User: How does a small protein get a grip on a surface where leucines, valines and short alanines lie among charged side chains? It has to cover the nonpolar atoms without stranding a charge away from water. My target is a type II toxin-antitoxin system VapC family toxin from Glycocaulis, and my starting point is a 63-residue minibinder.

Target: MKTGEGAVLDASALLAVLLGEPGAAHVERYLPDAVISAVNLSEVAGKLMEKDAPAEAVRQAIAAVGLEVIAFDEAQAMVAADLRVRSRALGLSLGDRACIALGETRGASVVTCDRVWSELDSPAEIVVARPD

Starting binder: NFNFDDDDDESLTSREKMARKLAKYFVRMRSRQIMRAYESGKISAEQAEAAHEATIKKAKSLL

Structure prediction before any mutation:
């Protein structure tokens, strides 16, 4: 059951929603209160533009999701550094660790489409979105 | 009517495919927001129709 904090989406979850990929419907259940790290927002927008998505279309589609964007601050940066050590075997990018750090610092669930995250050693609840 | 039957049409460029996917998502989300505002009494039926028309027009400009 959800806490009082909205869920944190990783880049894969936001991409799935925007592009209609498997797992999108599951992620959408978390959207009304959801947040995203500014790091993951930048990653998603960059990936879409690398695939030739027009910048204005990217901006409008992301805005339509209605996510609150959370700045990546020093407290989160130190949690992300710790995650590099705690989860060394998983090979998480800085973007992945920024997402998880946000979830840990807020006491919020983290929603991802990446099944590897079910193996995380984290106090944050990890929700791996499943295809319907 | 804002519907793309085949987003993976091989005749479309990568830009066109991506623009269509994102515009489709934009329309879906704005339409849901408009409907919720109408159902909650925040806007009239006439305002909802105007907002849907504006949504479609904006989505076409993204292509």

Expert: This binder lays its first helix across the target's helices and an adjoining loop, with some further contacts from its second helix. The structures and effects I describe come from a prediction model, not from measurement, and real binding may differ. Each mutant is compared with the reference, meaning the best design so far.

User: How does the L22Y mutant stack up against the starting design?

Expert: Far behind it, by prediction. Binder L22, in the first helix, rests against target A57, V58 and A61. Tyrosine reaches target L19, L48 and A53 but loses V58. Other contacts shift too, and the salt bridge from binder R28 to target E28 disappears. The hydroxyl may be costly in such nonpolar surroundings.

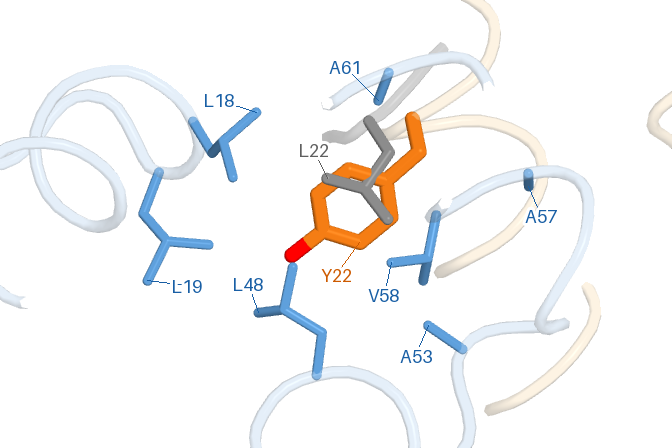
L22Y near target L18, L19, L48, A53, A57, V58 and A61, with the old side chain gray, the new one orange and target residues blue. In every panel, a dashed line is a polar contact in that particular model; the description keeps to bonds found in a majority of the models.

User: Would M29F help or hurt the interaction?

Expert: It is predicted to hurt badly. Binder M29, further along the first helix, touches target A64. With phenylalanine there, the model cannot place the binder reliably, so there are no new contacts to interpret. Perhaps a rigid ring does not fit among the present neighbours as flexible methionine does.

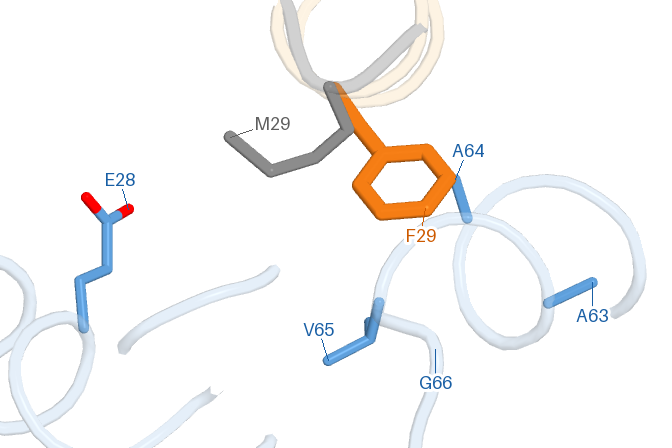
M29F laid onto the earlier design's pose, with target E28, A63, A64, V65 and G66.

User: Does the mutant with both R28F and R30Q bind more tightly than the reference?

Expert: No, predicted binding is essentially unchanged. Both replacements are in the first helix. Binder R28 loses its salt bridge to target E28, and the phenylalanine finds no lasting partner. Binder R30 lies against target A64, which glutamine only grazes. Neither arginine seems essential, though their effects are not separated here.

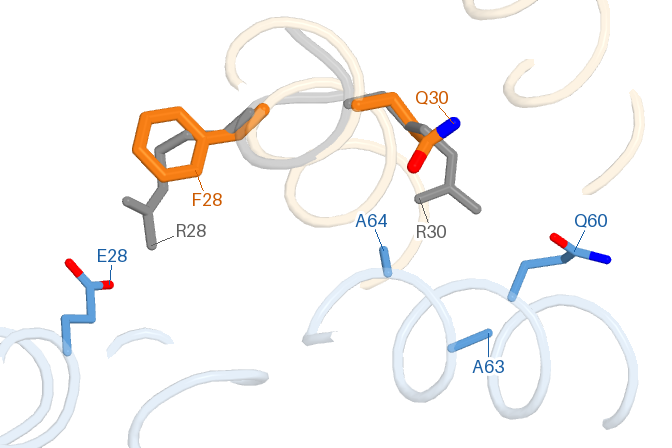
R28F and R30Q with target E28, Q60, A63 and A64.

User: Can the F26A mutant out-bind the reference?

Expert: No, it is expected to fall short. The ring of binder F26, in the first helix, leans on target Q60, whereas alanine only brushes Q60, A61 and A64. The salt bridge between binder K58 and target E56 also goes, so the ring may both cover the target and help position the second helix.

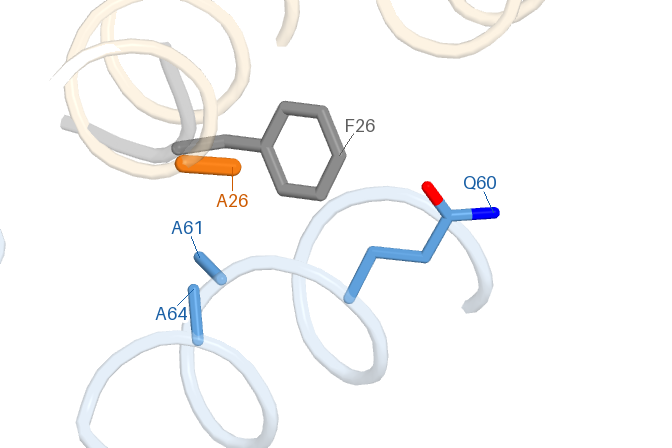
F26A with target Q60, A61 and A64.

User: True or false: L22K would boost affinity for the target.

Expert: False; predicted affinity drops sharply. Leucine meets target A57, V58 and A61, while the lysine mutant has no trustworthy modelled placement. Those target side chains offer nothing to balance a charge, so the likely problem is the cost of taking lysine's amino group out of water.

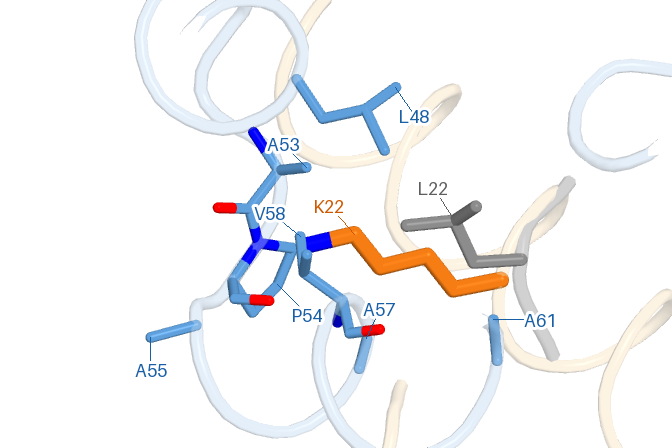
L22K laid onto the earlier design's pose, with target residues including L48, A53, A57, V58 and A61.

User: Evaluate M18Y: better binder, worse binder, or equivalent?

Expert: A better binder in the prediction, and it becomes the reference. Binder M18, early in the first helix, touches target K51 and A53. Tyrosine keeps both and adds target L19 and L48, while binder R15 picks up target D52. The broad ring plausibly covers leucine surface that methionine leaves unused.

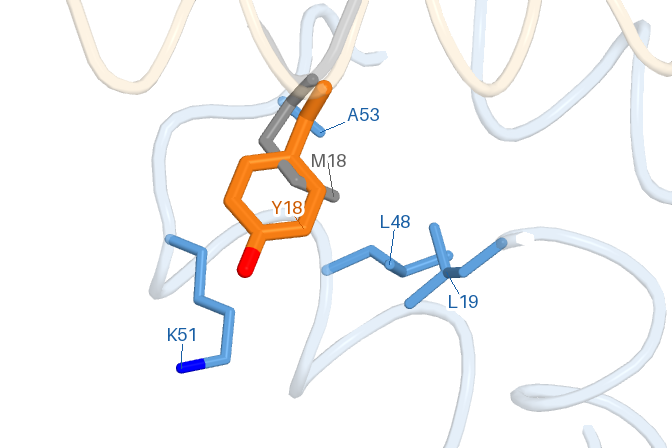
M18Y with target L19, L48, K51 and A53.

User: Where does Q33N stand against this reference?

Expert: Roughly level, as modelled, so Q33 stays. This first-helix glutamine makes a hydrogen bond to the backbone of target A64. Asparagine, one carbon shorter, holds no steady contact, and binder R30 also leaves A64. A hydrogen bond may bring little net gain when water can satisfy the same groups.

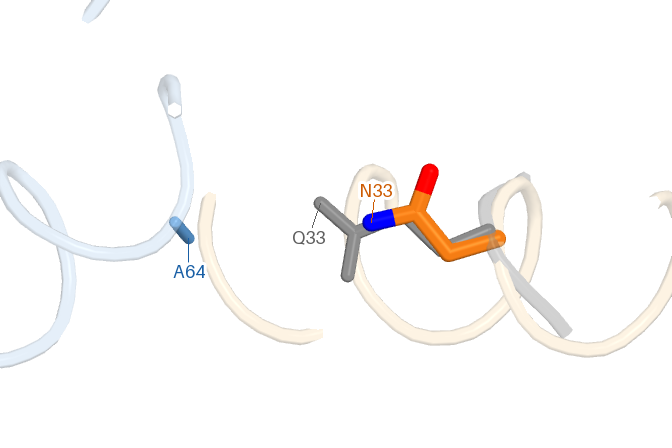
Q33N with target A64.

User: Would S14G together with A19L help or hurt?

Expert: The pair is predicted to hurt a great deal. In the reference's first helix, S14 hydrogen-bonds to the backbone of target K51, and A19 sits against P54 in the target's loop. The mutant cannot be positioned with confidence. Glycine might loosen the helix, or leucine might crowd the proline, but neither replacement can be singled out.

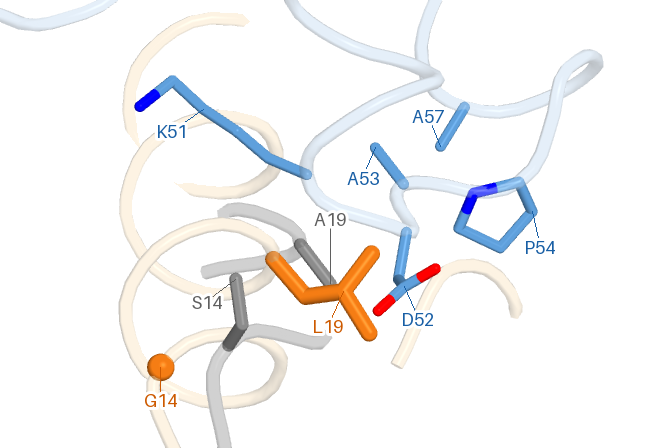
S14G and A19L with target K51, D52, A53, P54 and A57.

User: Does the L22F mutant hold the target more tightly than the reference?

Expert: No, computed binding is about the same, and leucine stays. Phenylalanine keeps target A57, V58 and A61 and adds L18, L19 and L48. Binder Y25 gains target A61, but binder R15 and R30 lose target D52 and A64, respectively. There appears to be room for a nonpolar ring here, though touching more residues brings no evident benefit.

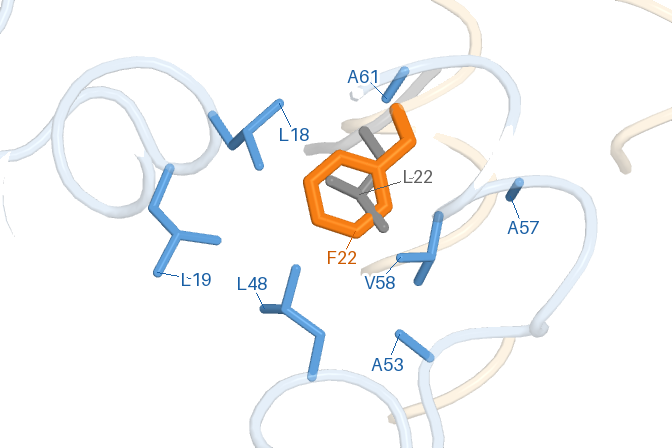
L22F with target L18, L19, L48, A53, A57, V58 and A61.

User: Can the Y25F mutant out-bind the reference?

Expert: Yes, the prediction is that it can, so the reference now carries M18Y and Y25F. Binder Y25, midway along the first helix, lies against target V17, L18 and V65. Phenylalanine retains these and adds A61. Only the hydroxyl is removed, which suggests that this greasy patch is better matched by a side chain with no polar group.

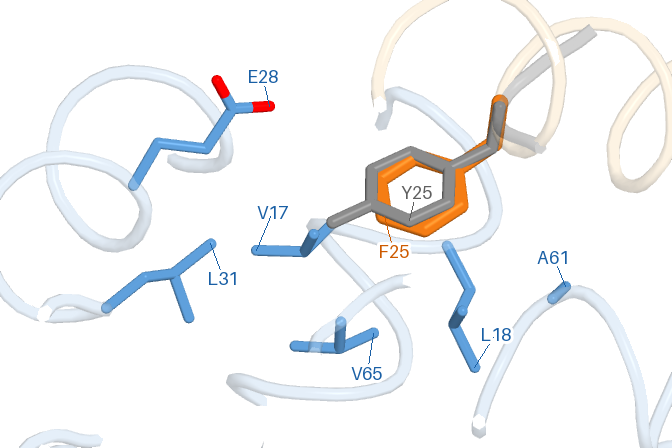
Y25F with target V17, L18, E28, L31, A61 and V65.

User: True or false: R32K would raise affinity.

Expert: False; expected affinity stays level, and R32 is retained. At this first-helix position, arginine and lysine each form a salt bridge with target E28. Either way of presenting a positive charge seems to serve.

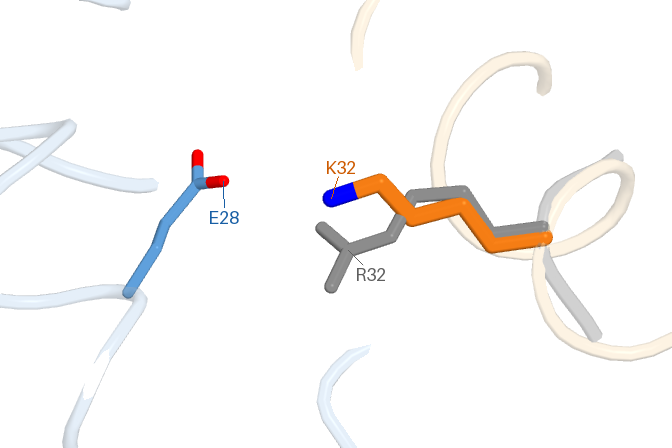
R32K with target E28.

User: Is the Y18F mutant a better binder, a worse one, or equivalent?

Expert: A worse one, by prediction, so binder Y18 stays. Both rings touch target L19, L48, K51 and A53, and the contacts do not explain the loss. The hydroxyl might interact favourably with water or nearby polar groups, but that is conjecture. The same chemical change can evidently have opposite effects at binder positions 18 and 25.

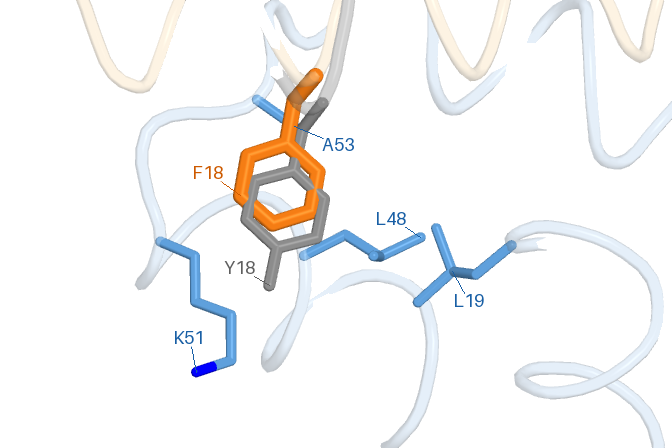
Y18F with target L19, L48, K51 and A53.

User: How does S14N compare with the reference?

Expert: About even in the model, and it is not carried forward. Binder S14 gives up its hydrogen bond to the backbone of target K51, and asparagine only skims K51 and D52. That bond looks dispensable, so its loss alone probably does not account for the result with S14G and A19L.

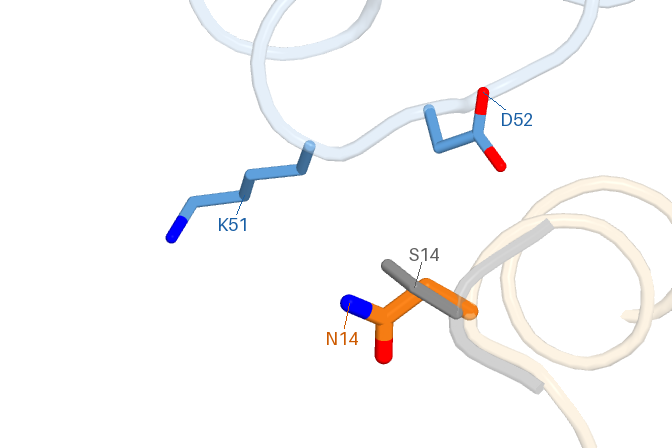
S14N with target K51 and D52.

User: With Y18 and F25 now in the binder, would L22Y help or hurt?

Expert: It is predicted to hurt, though less severely than before. Tyrosine keeps leucine's contacts with target A57, V58 and A61 and adds L19, L48 and A53, while binder F26 gains target A64. However, binder Y18 loses target L19, and binder S14 loses its hydrogen bond. Since phenylalanine is tolerated in an earlier reference and lysine is not, polarity is a likelier culprit than ring size alone.

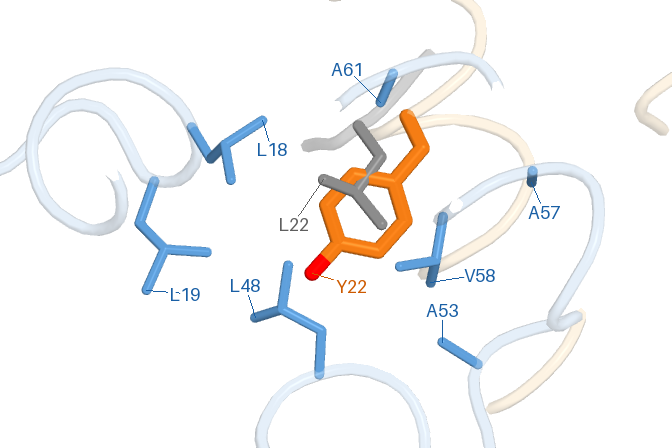
L22Y with target L18, L19, L48, A53, A57, V58 and A61.

User: Does a mutant combining F25V and M29F bind more tightly than the reference?

Expert: Yes, it is predicted to bind more tightly, and both replacements enter the reference. Binder F25 touches target V17, L18, A61 and V65, whereas valine keeps only L18. One helical turn along, binder M29 touches just target A64, but phenylalanine spreads across V17, E28, L31, A64 and V65.

The new ring thus takes over target V17 and V65 from the old one. A reasonable inference is that valine makes room for it, which would also explain why M29F fares so poorly beside binder Y25. Still, F25V is never seen alone, and the earlier mutant also differs at position 18, so the credit belongs to the pair.

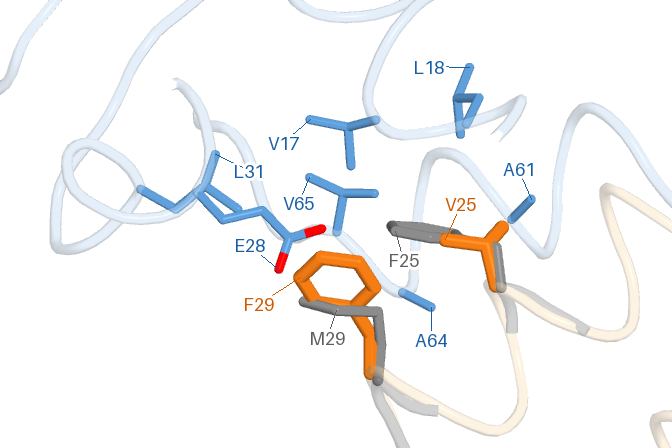
F25V and M29F with target V17, L18, E28, L31, A61, A64 and V65.

User: Can the Q47E mutant beat that reference?

Expert: No, the prediction is a tie, and Q47 stays. This position is in the binder's second helix, and neither glutamine nor glutamate makes a lasting contact with the target. The added charge is presumably too distant to matter.

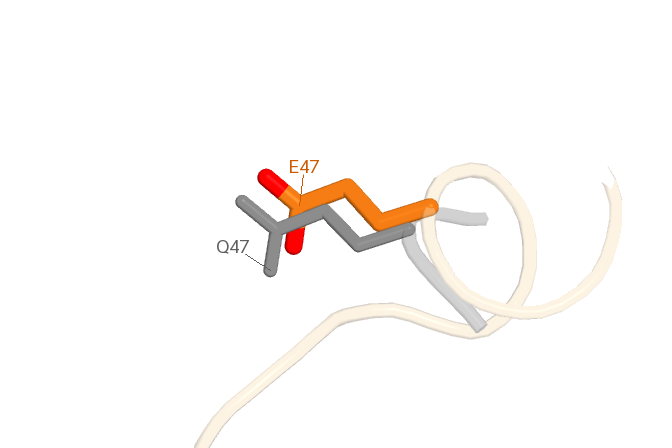
Q47E, with no target residue close enough to be drawn.

User: Which design comes out best overall?

Expert: The one carrying M18Y, Y25V and M29F relative to the start, with position 25 reaching valine by way of phenylalanine. Its predicted binding is far better than the starting design's, and its interface is modelled with confidence.

Final binder: NFNFDDDDDESLTSREKYARKLAKVFVRFRSRQIMRAYESGKISAEQAEAAHEATIKKAKSLL

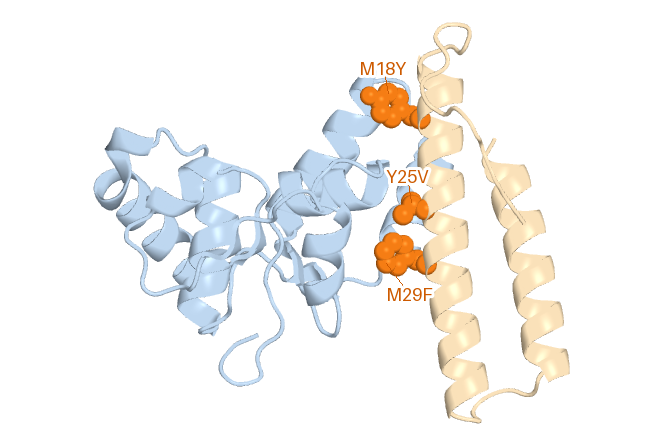
The whole final complex, with the target pale blue, the binder pale orange and the side chains that differ from the start as orange spheres.

User: What does this target want from a binder?

Expert: The predictions favor a largely nonpolar stripe along the binder's first helix, at positions 18, 22, 25, 26 and 29. Position 18 does best with tyrosine, against target L19, L48, K51 and A53. Position 22 suits leucine or phenylalanine, facing target A57, V58 and A61, and position 26 prefers phenylalanine to alanine over target Q60. Positions 25 and 29 are best chosen together, with a small valine on target L18 and a phenylalanine reaching target V17, L31, A64 and V65.

The polar contacts from binder positions 14, 28, 32 and 33 are more forgiving, at least for the conservative changes at 14, 32 and 33 and for R28F with R30Q. The predictions argue against tyrosine or lysine at 22, dropping the hydroxyl at 18, trimming 26 to alanine, combining glycine at 14 with leucine at 19, and adding a ring at 29 while tyrosine still occupies 25.